Client: How does the starting design, a 66-residue minibinder, sit on its target, the terminase small subunit from an unclassified Caudoviricetes virus?

Target, possibly a single domain: MKIHSTVENARKRRATYAKRMHDLVAAASSEGVLKTGVRIYEQMAETRWKIDAIDYVLAGFEDGVDAGAFLAVLAGVRRDLIAKGAHPTGGMRAEPDAYWHELGKMERDMQLAEKEAQNTLRKEQVSESLRG

Starting binder: MPDYAGLSDDEIFDRFIDLLIAGDYPALTEDLIRAYFAYSARRKGFPEKDVDERTERFLAFIARLQ

Predicted structure:
Amino acid sequence: MKIHSTVENARKRRATYAKRMHDLVAAASSEGVLKTGVRIYEQMAETRWKIDAIDYVLAGFEDGVDAGAFLAVLAGVRRDLIAKGAHPTGGMRAEPDAYWHELGKMERDMQLAEKEAQNTLRKEQVSESLRG
Amino acid sequence: MPDYAGLSDDEIFDRFIDLLIAGDYPALTEDLIRAYFAYSARRKGFPEKDVDERTERFLAFIARLQ
Repeated sequence: MKIHSTVENARKRRATYAKRMHDLVAAASSEGVLKTGVRIYEQMAETRWKIDAIDYVLAGFEDGVDAGAFLAVLAGVRRDLIAKGAHPTGGMRAEPDAYWHELGKMERDMQLAEKEAQNTLRKEQVSESLRG
Repeated sequence: MPDYAGLSDDEIFDRFIDLLIAGDYPALTEDLIRAYFAYSARRKGFPEKDVDERTERFLAFIARLQ
């Protein structure tokens, strides 16, 4: 199962977002940023929301959690946001697109890892049958 | 408000960014944000009057994240 790769990829993206946040905050203090400051703060908000999504999902994990448990956590996060009045495509209150997009990345990565694990099990079952 | 006397710009920046990345918004006080922009103004040479505007803008940004 590639669950460790999916979790590790999310942690690597978080590290990239943390470095981007570092660079954006430094840029917000530059001499010329007052004229372009709105775009920099928009990028900081987007990056902060991506970090929030990863942190919320990964906070519930312990070693050895399988793909089904990971996807159940993601489904729970989506339900919690909907209960707060957030909506993936807008509505009464929406979380930023960056947050939902990051949830989707983690979900897709885990679904692919689950499919690859199922394919590997099929190969091993066929190989075992031929021996026996 | 605690005075961060003796801290370098980099130490104030690191504390500031660590709190922002962690999402610890109560610890991101106006005094800390102002201290960061004040040290940045001295180091980078932008006018001290811009410190207030940059601080206010960052506070508004933090409020939107909450």

Consultant: The structures and binding effects are all computed from modelled interfaces rather than measured. In binder helix 2, F13, F16, I17, L20 and I21 cover target A18, M21, H22 and V25. Helix 3 meets target S29, while helix 4 runs from the loop around target E31 to target Y41, M44, A45 and R48.

Client: What happens with G23E, K44N and R54F in the binder?

Consultant: G23 grazes target R48, K44 hydrogen-bonds to target A26 and S29, and R54 bonds to the backbone of target A28, S30 and E31. The design is predicted to be strongly deleterious. No reliable pose emerges, perhaps partly because phenylalanine's side chain cannot donate hydrogen bonds.

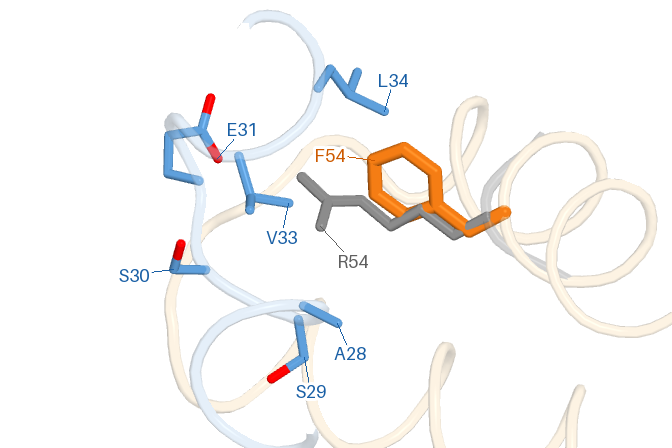
R54F overlaid on the parent pose near target A28, S30 and E31, with the old side chain gray, the new orange and the target blue. Only one of the repeated predictions is pictured each time, with dashes for its possible hydrogen bonds; some don't hold up in repeat predictions, and the text doesn't count them.

Client: And F16M with F37Q?

Consultant: F16 rests on target V25, and F37 on target S29. The pair is predicted to strengthen binding, so this becomes the parent sequence, the base for further changes. M16 only brushes target V25 and Q37 has no stable partner, so their contacts leave the gain unexplained.

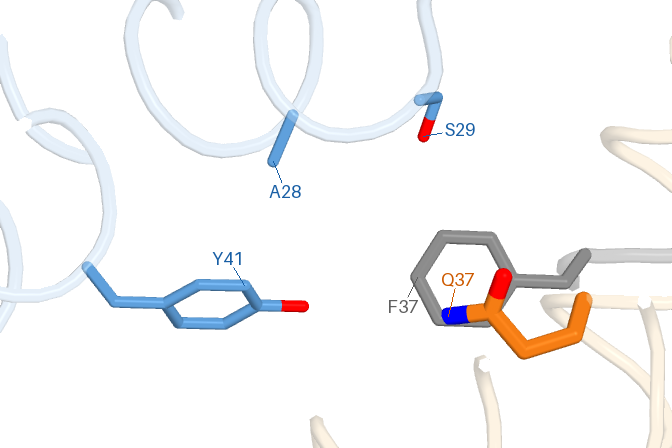
F37Q beside target A28, S29 and Y41.

Client: What about I21E, A22V and R54E?

Consultant: I21 covers target A18 and M21, A22 skims target R14 and R48, and R54 now leans on target L34. Binding is predicted to weaken sharply, with no dependable pose. Carboxylates probably suit neither the nonpolar patch nor the backbone oxygens near binder position 54.

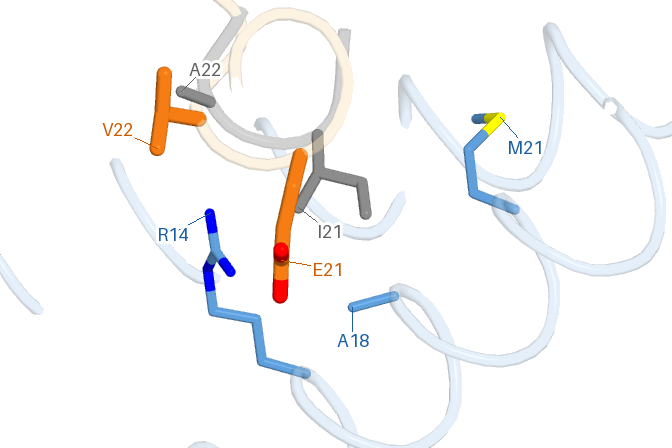
I21E and A22V overlaid on the parent pose near target R14, A18 and M21.

Client: How do D50R, R57F and L65D fare?

Consultant: In helix 4, D50 grazes target L34, R57 bonds to that residue's backbone, and L65 lies against target A45, R48 and W49. The predicted effect is severely deleterious, and the placement uncertain. Losing a hydrogen-bond donor and charging a packing position could both contribute.

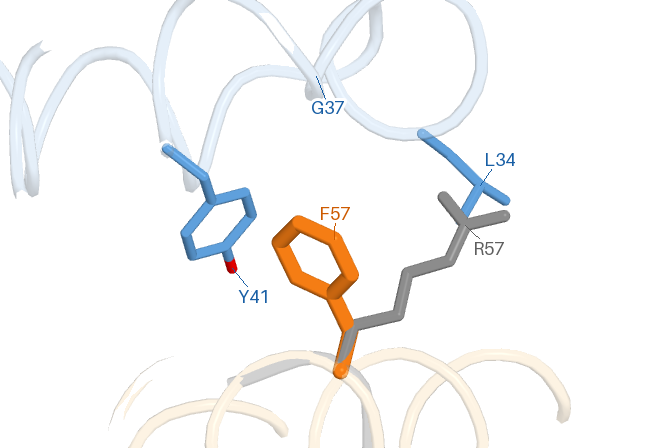
R57F overlaid on the parent pose near target L34, G37 and Y41.

Client: What of I17N, I21A and R57D?

Consultant: I17 touches target H22 and V25, I21 target A18 and M21, and R57 target L34. These changes are predicted to weaken binding greatly. No clear pose results; plausibly helix 2 loses hydrophobic cover while aspartate cannot replace arginine's bond.

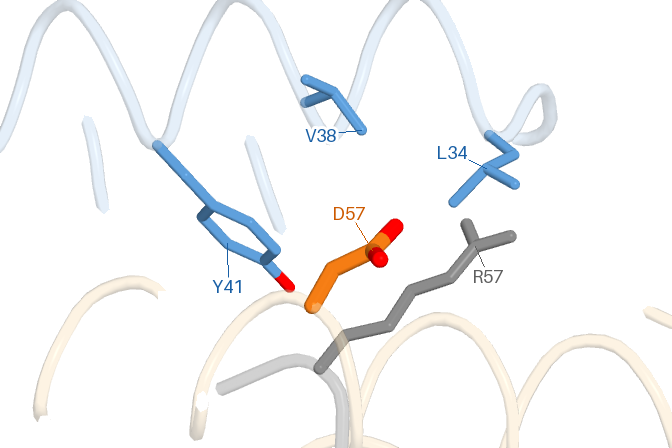
R57D with target L34, V38 and Y41.

Client: And Y25H, Y36R and K44N?

Consultant: Y25 hydrogen-bonds to target R48 and Y36 to target V25 and S29, while K44 rests on target S29. This design is predicted to be highly deleterious. H25 keeps its bond, but R36 and N44 make only glancing contact, suggesting that helix 3 loses its hold.

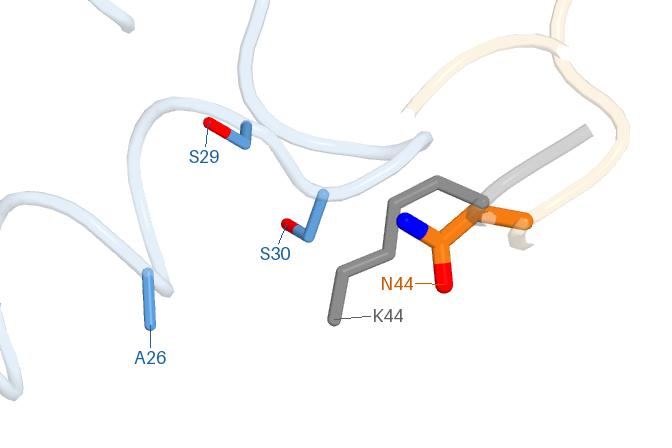
K44N near target A26, S29 and S30.

Client: What do K44H, F61L and L65M do?

Consultant: K44 meets target S29, F61 covers target Y41, M44 and A45, and L65 touches target A45, R48 and W49. Together they are predicted to be beneficial, and they join the parent sequence. H44 hydrogen-bonds to target S29 and touches target S30, while L61 retains target Y41 and M44. M65 adds target M44 and a backbone bond to target W49. Flexible methionine may fit this helix face better, though no change is isolated.

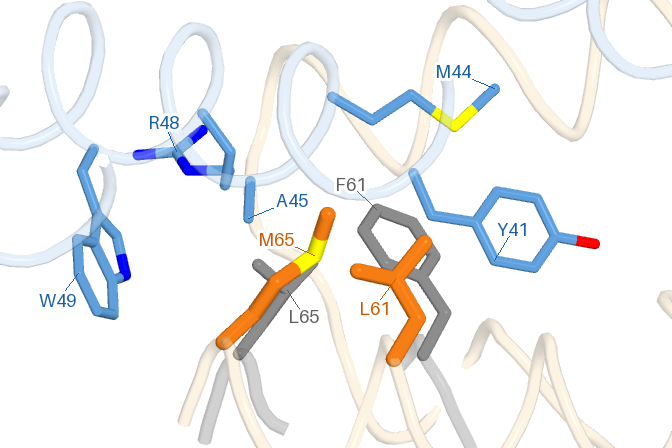
L65M and F61L against target Y41, M44, A45, R48 and W49.

Client: How about I17R with Y36F?

Consultant: I17 sits on target H22 and V25, and Y36 bonds to the backbone of target V25 and S29. Predicted binding is far weaker, without a settled pose. Charge on a nonpolar contact or the missing tyrosine hydroxyl could be responsible.

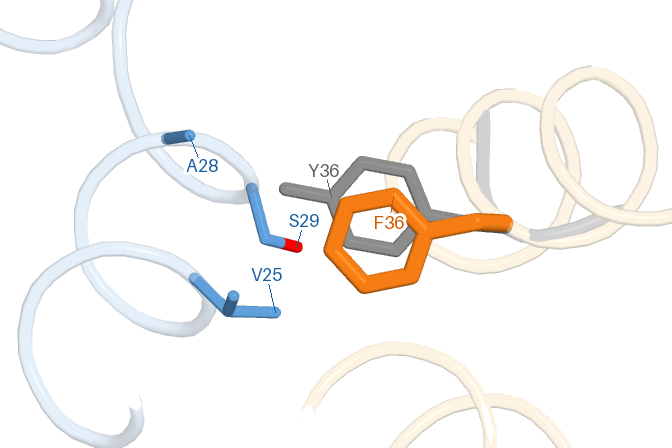
Y36F overlaid on the parent pose near target V25, A28 and S29.

Client: And S40A, R57K and M65Q?

Consultant: S40 hydrogen-bonds to target S29, R57 now bonds to the backbone of target V33, and M65 covers target M44, A45 and R48. The set is predicted to be strongly deleterious. The pose is unresolved, but alanine's missing hydroxyl, lysine's shorter reach and glutamine's polarity may each cost something.

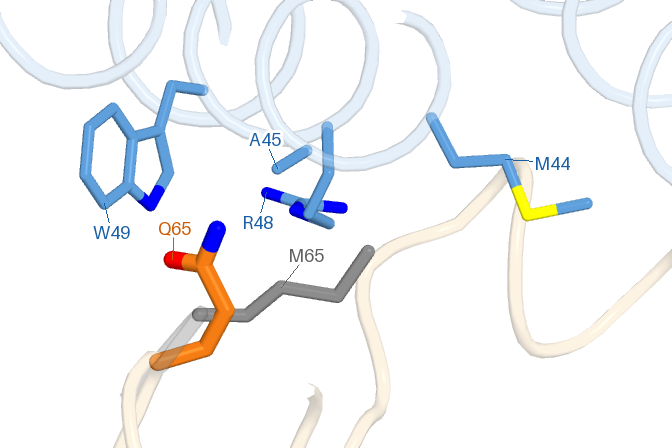
M65Q overlaid on the parent pose near target M44, A45, R48 and W49.

Client: What if I17R comes with R54Q?

Consultant: I17 contacts target H22 and V25, while R54 bonds to the backbone of target A28 and S29. This is predicted to weaken binding drastically, leaving no trustworthy pose. Arginine at binder position 17 is again a suspect, although it never appears alone.

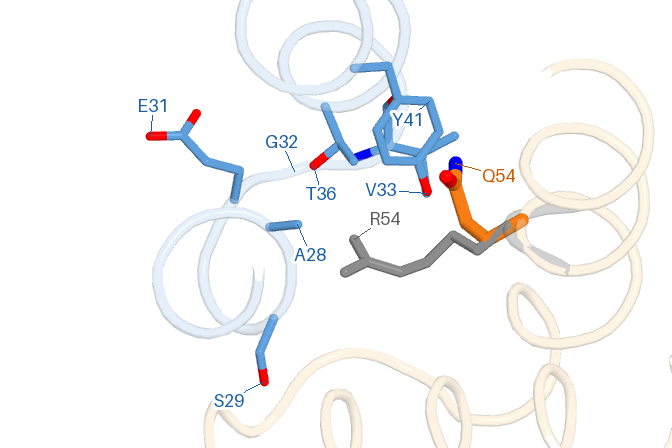
R54Q overlaid on the parent pose near target A28, S29, E31 and V33.

Client: What about R54K, R57M and F58Y?

Consultant: R54 bonds to target A28 and S29, R57 bonds to target V33, and F58 lies on target Y41 and M44. A large deleterious effect is predicted. K54 still bonds to the target backbone and Y58 keeps the same partners, but M57 shifts to target Y41. Its lost loop bond, or the added hydroxyl on Y58, may be the cost.

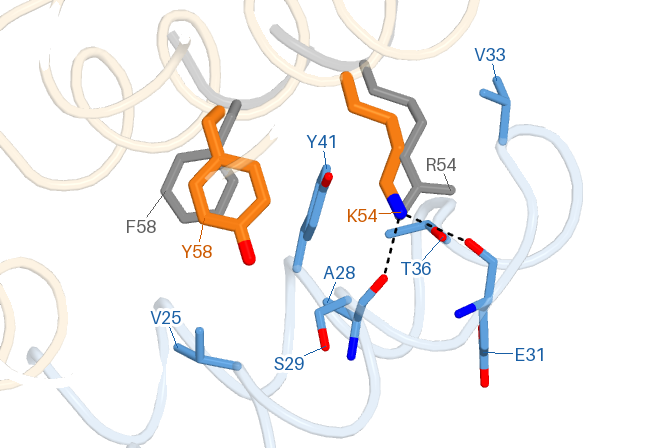
R54K and F58Y among target A28, E31, V33 and Y41.

Client: And Y36V, F46N and F58I?

Consultant: Y36 engages target V25 and S29, loop residue F46 skims target S29, and F58 meets target Y41 and M44. Binding is predicted to weaken greatly. The model finds no convincing placement, possibly because the smaller side chains leave gaps where the rings sit.

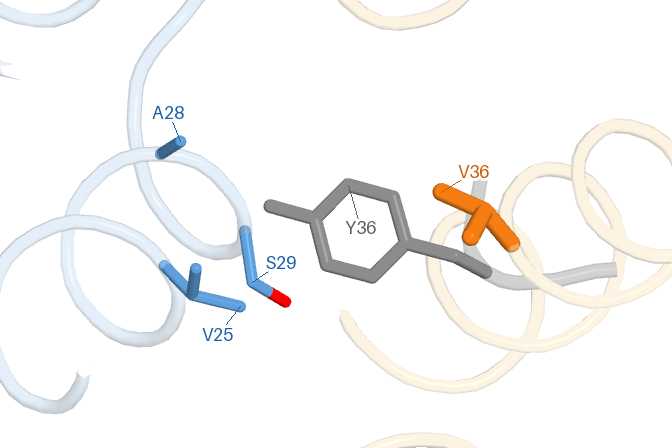
Y36V overlaid on the parent pose near target V25, A28 and S29.

Client: How do I21E, S40N and R57A compare?

Consultant: I21 covers target A18 and M21, S40 bonds to target S29, and R57 holds target V33. They are predicted to be severely deleterious, with no reliable pose. Glutamate on a hydrophobic patch and removal of arginine's donors are both plausible causes.

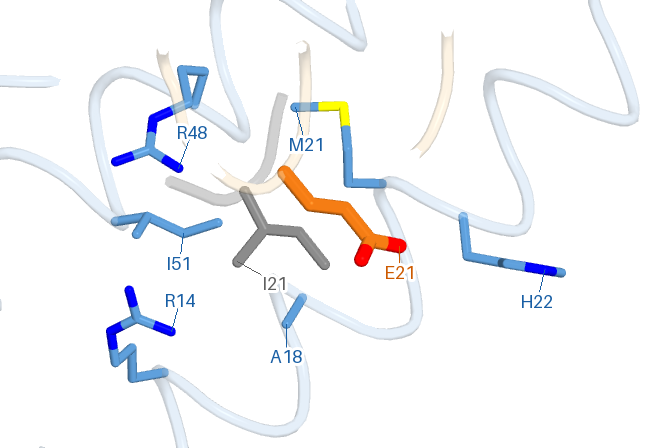
I21E near target R14, A18, M21 and R48.

Client: What of G23D, Q37L and M65F?

Consultant: G23 brushes target R48, Q37 now hydrogen-bonds to target Y41, and M65 lies along target M44, A45 and R48. The prediction is much weaker binding and an uncertain pose. Leucine cannot keep glutamine's bond, and a rigid ring may fit poorly where methionine bends.

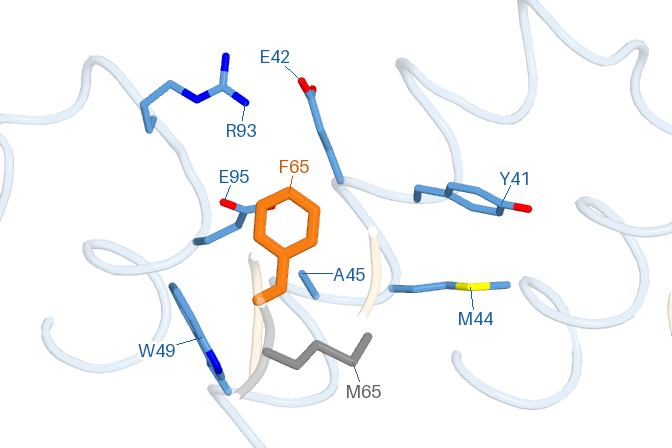
M65F overlaid on the parent pose near target Y41, M44, A45 and W49.

Client: And A5S, I17V and R54K?

Consultant: A5, in helix 1, has no lasting target contact; I17 touches target H22 and V25, and R54 bonds to target A28 and S29. The design is predicted to strengthen binding and becomes the parent sequence. S5 stays off the interface and V17 keeps both partners. K54 bonds to the backbone of target E31 and rests on target V33 and T36, which may seat the loop better. Still, R54K also appears in a losing design, so it cannot take sole credit.

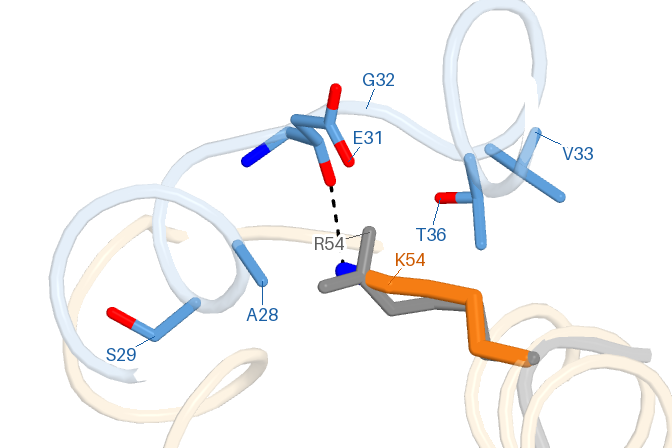
R54K beside target E31, G32, V33 and T36.

Client: What happens with V17Y and A22D?

Consultant: V17 sits on target H22 and V25, and A22 grazes target R48. The pair is predicted to be strongly deleterious. Y17 bonds to the backbone of target A18 and touches target M21 and H22 but leaves target V25, while D22 stays peripheral. Tyrosine may be too bulky here, though aspartate could also unsettle the helix.

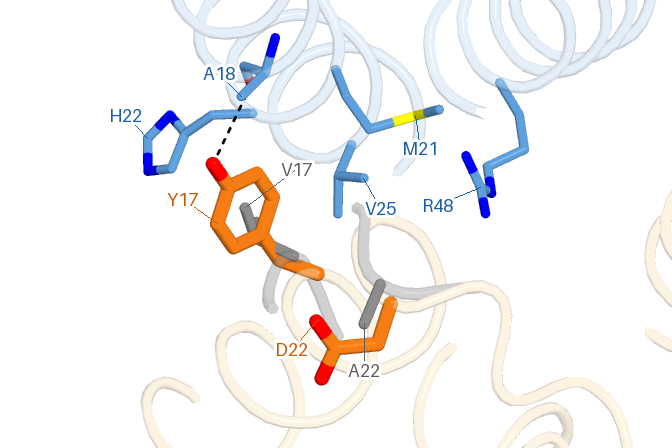
V17Y and A22D with target A18, M21, H22, V25 and R48.

Client: And Y39L, S40Q and R57Y?

Consultant: Y39 skims target S29, S40 bonds to that residue's backbone, and R57 to the backbone of target V33 and T36. These are predicted to weaken binding, though less drastically. L39 loses contact, Q40 merely brushes target V25 and A28, and Y57 turns to target V38, Y41 and E42. The new contacts apparently do not repay the lost backbone bonds.

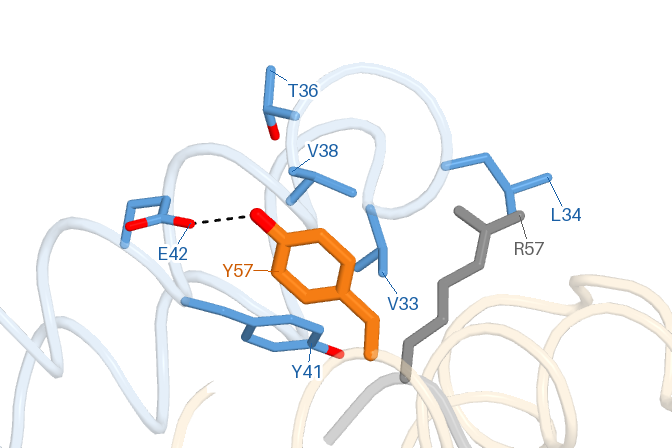
R57Y among target V33, T36, V38, Y41 and E42.

Client: Which design is best overall?

Consultant: The one carrying A5S, F16M, I17V, F37Q, K44H, R54K, F61L and L65M. It has a confidently modelled interface and is predicted to bind far better than the start.

Its sequence: MPDYSGLSDDEIFDRMVDLLIAGDYPALTEDLIRAYQAYSARRHGFPEKDVDEKTERFLALIARMQ

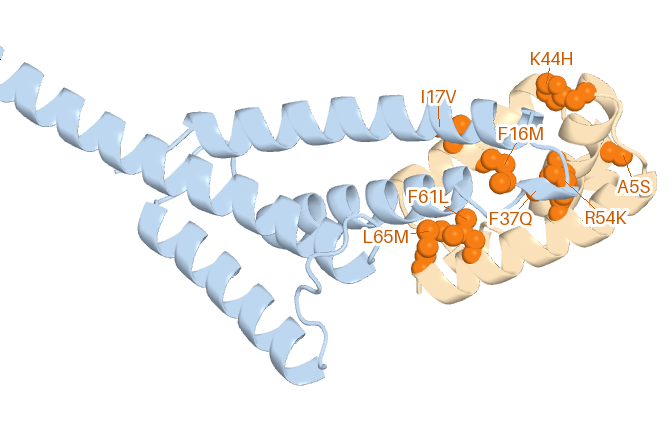
The final complex, with the target pale blue, the binder pale orange and side chains that differ from the start as orange spheres.

Client: So what does this target want from a binder?

Consultant: The changes come in groups, so preferences at single positions are inferences. In helix 2, the predictions favor hydrophobic F13, V17, L20 and I21 over the stretch from target A18 to A26, with compact, branched side chains at 17 and 21. In helix 3, they favor the hydroxyls of Y36 and S40 by target S29, histidine at 44, and glutamine at 37 facing target Y41.

In helix 4, they favor long, positively charged donors, K54 and R57, for the backbone of target E31, V33 and T36. Nonpolar F58, L61 and M65 then cover target Y41, M44, A45 and R48. Binder R64 adds modelled salt bridges to target E42 and E95, though it is never varied.

The predictions argue against polar, charged or bulky residues at binder position 17, glutamate or alanine at 21, and polar or aromatic residues at 65. They also discourage replacing Y36, S40, R57 or F58, or removing the positive charge at 54.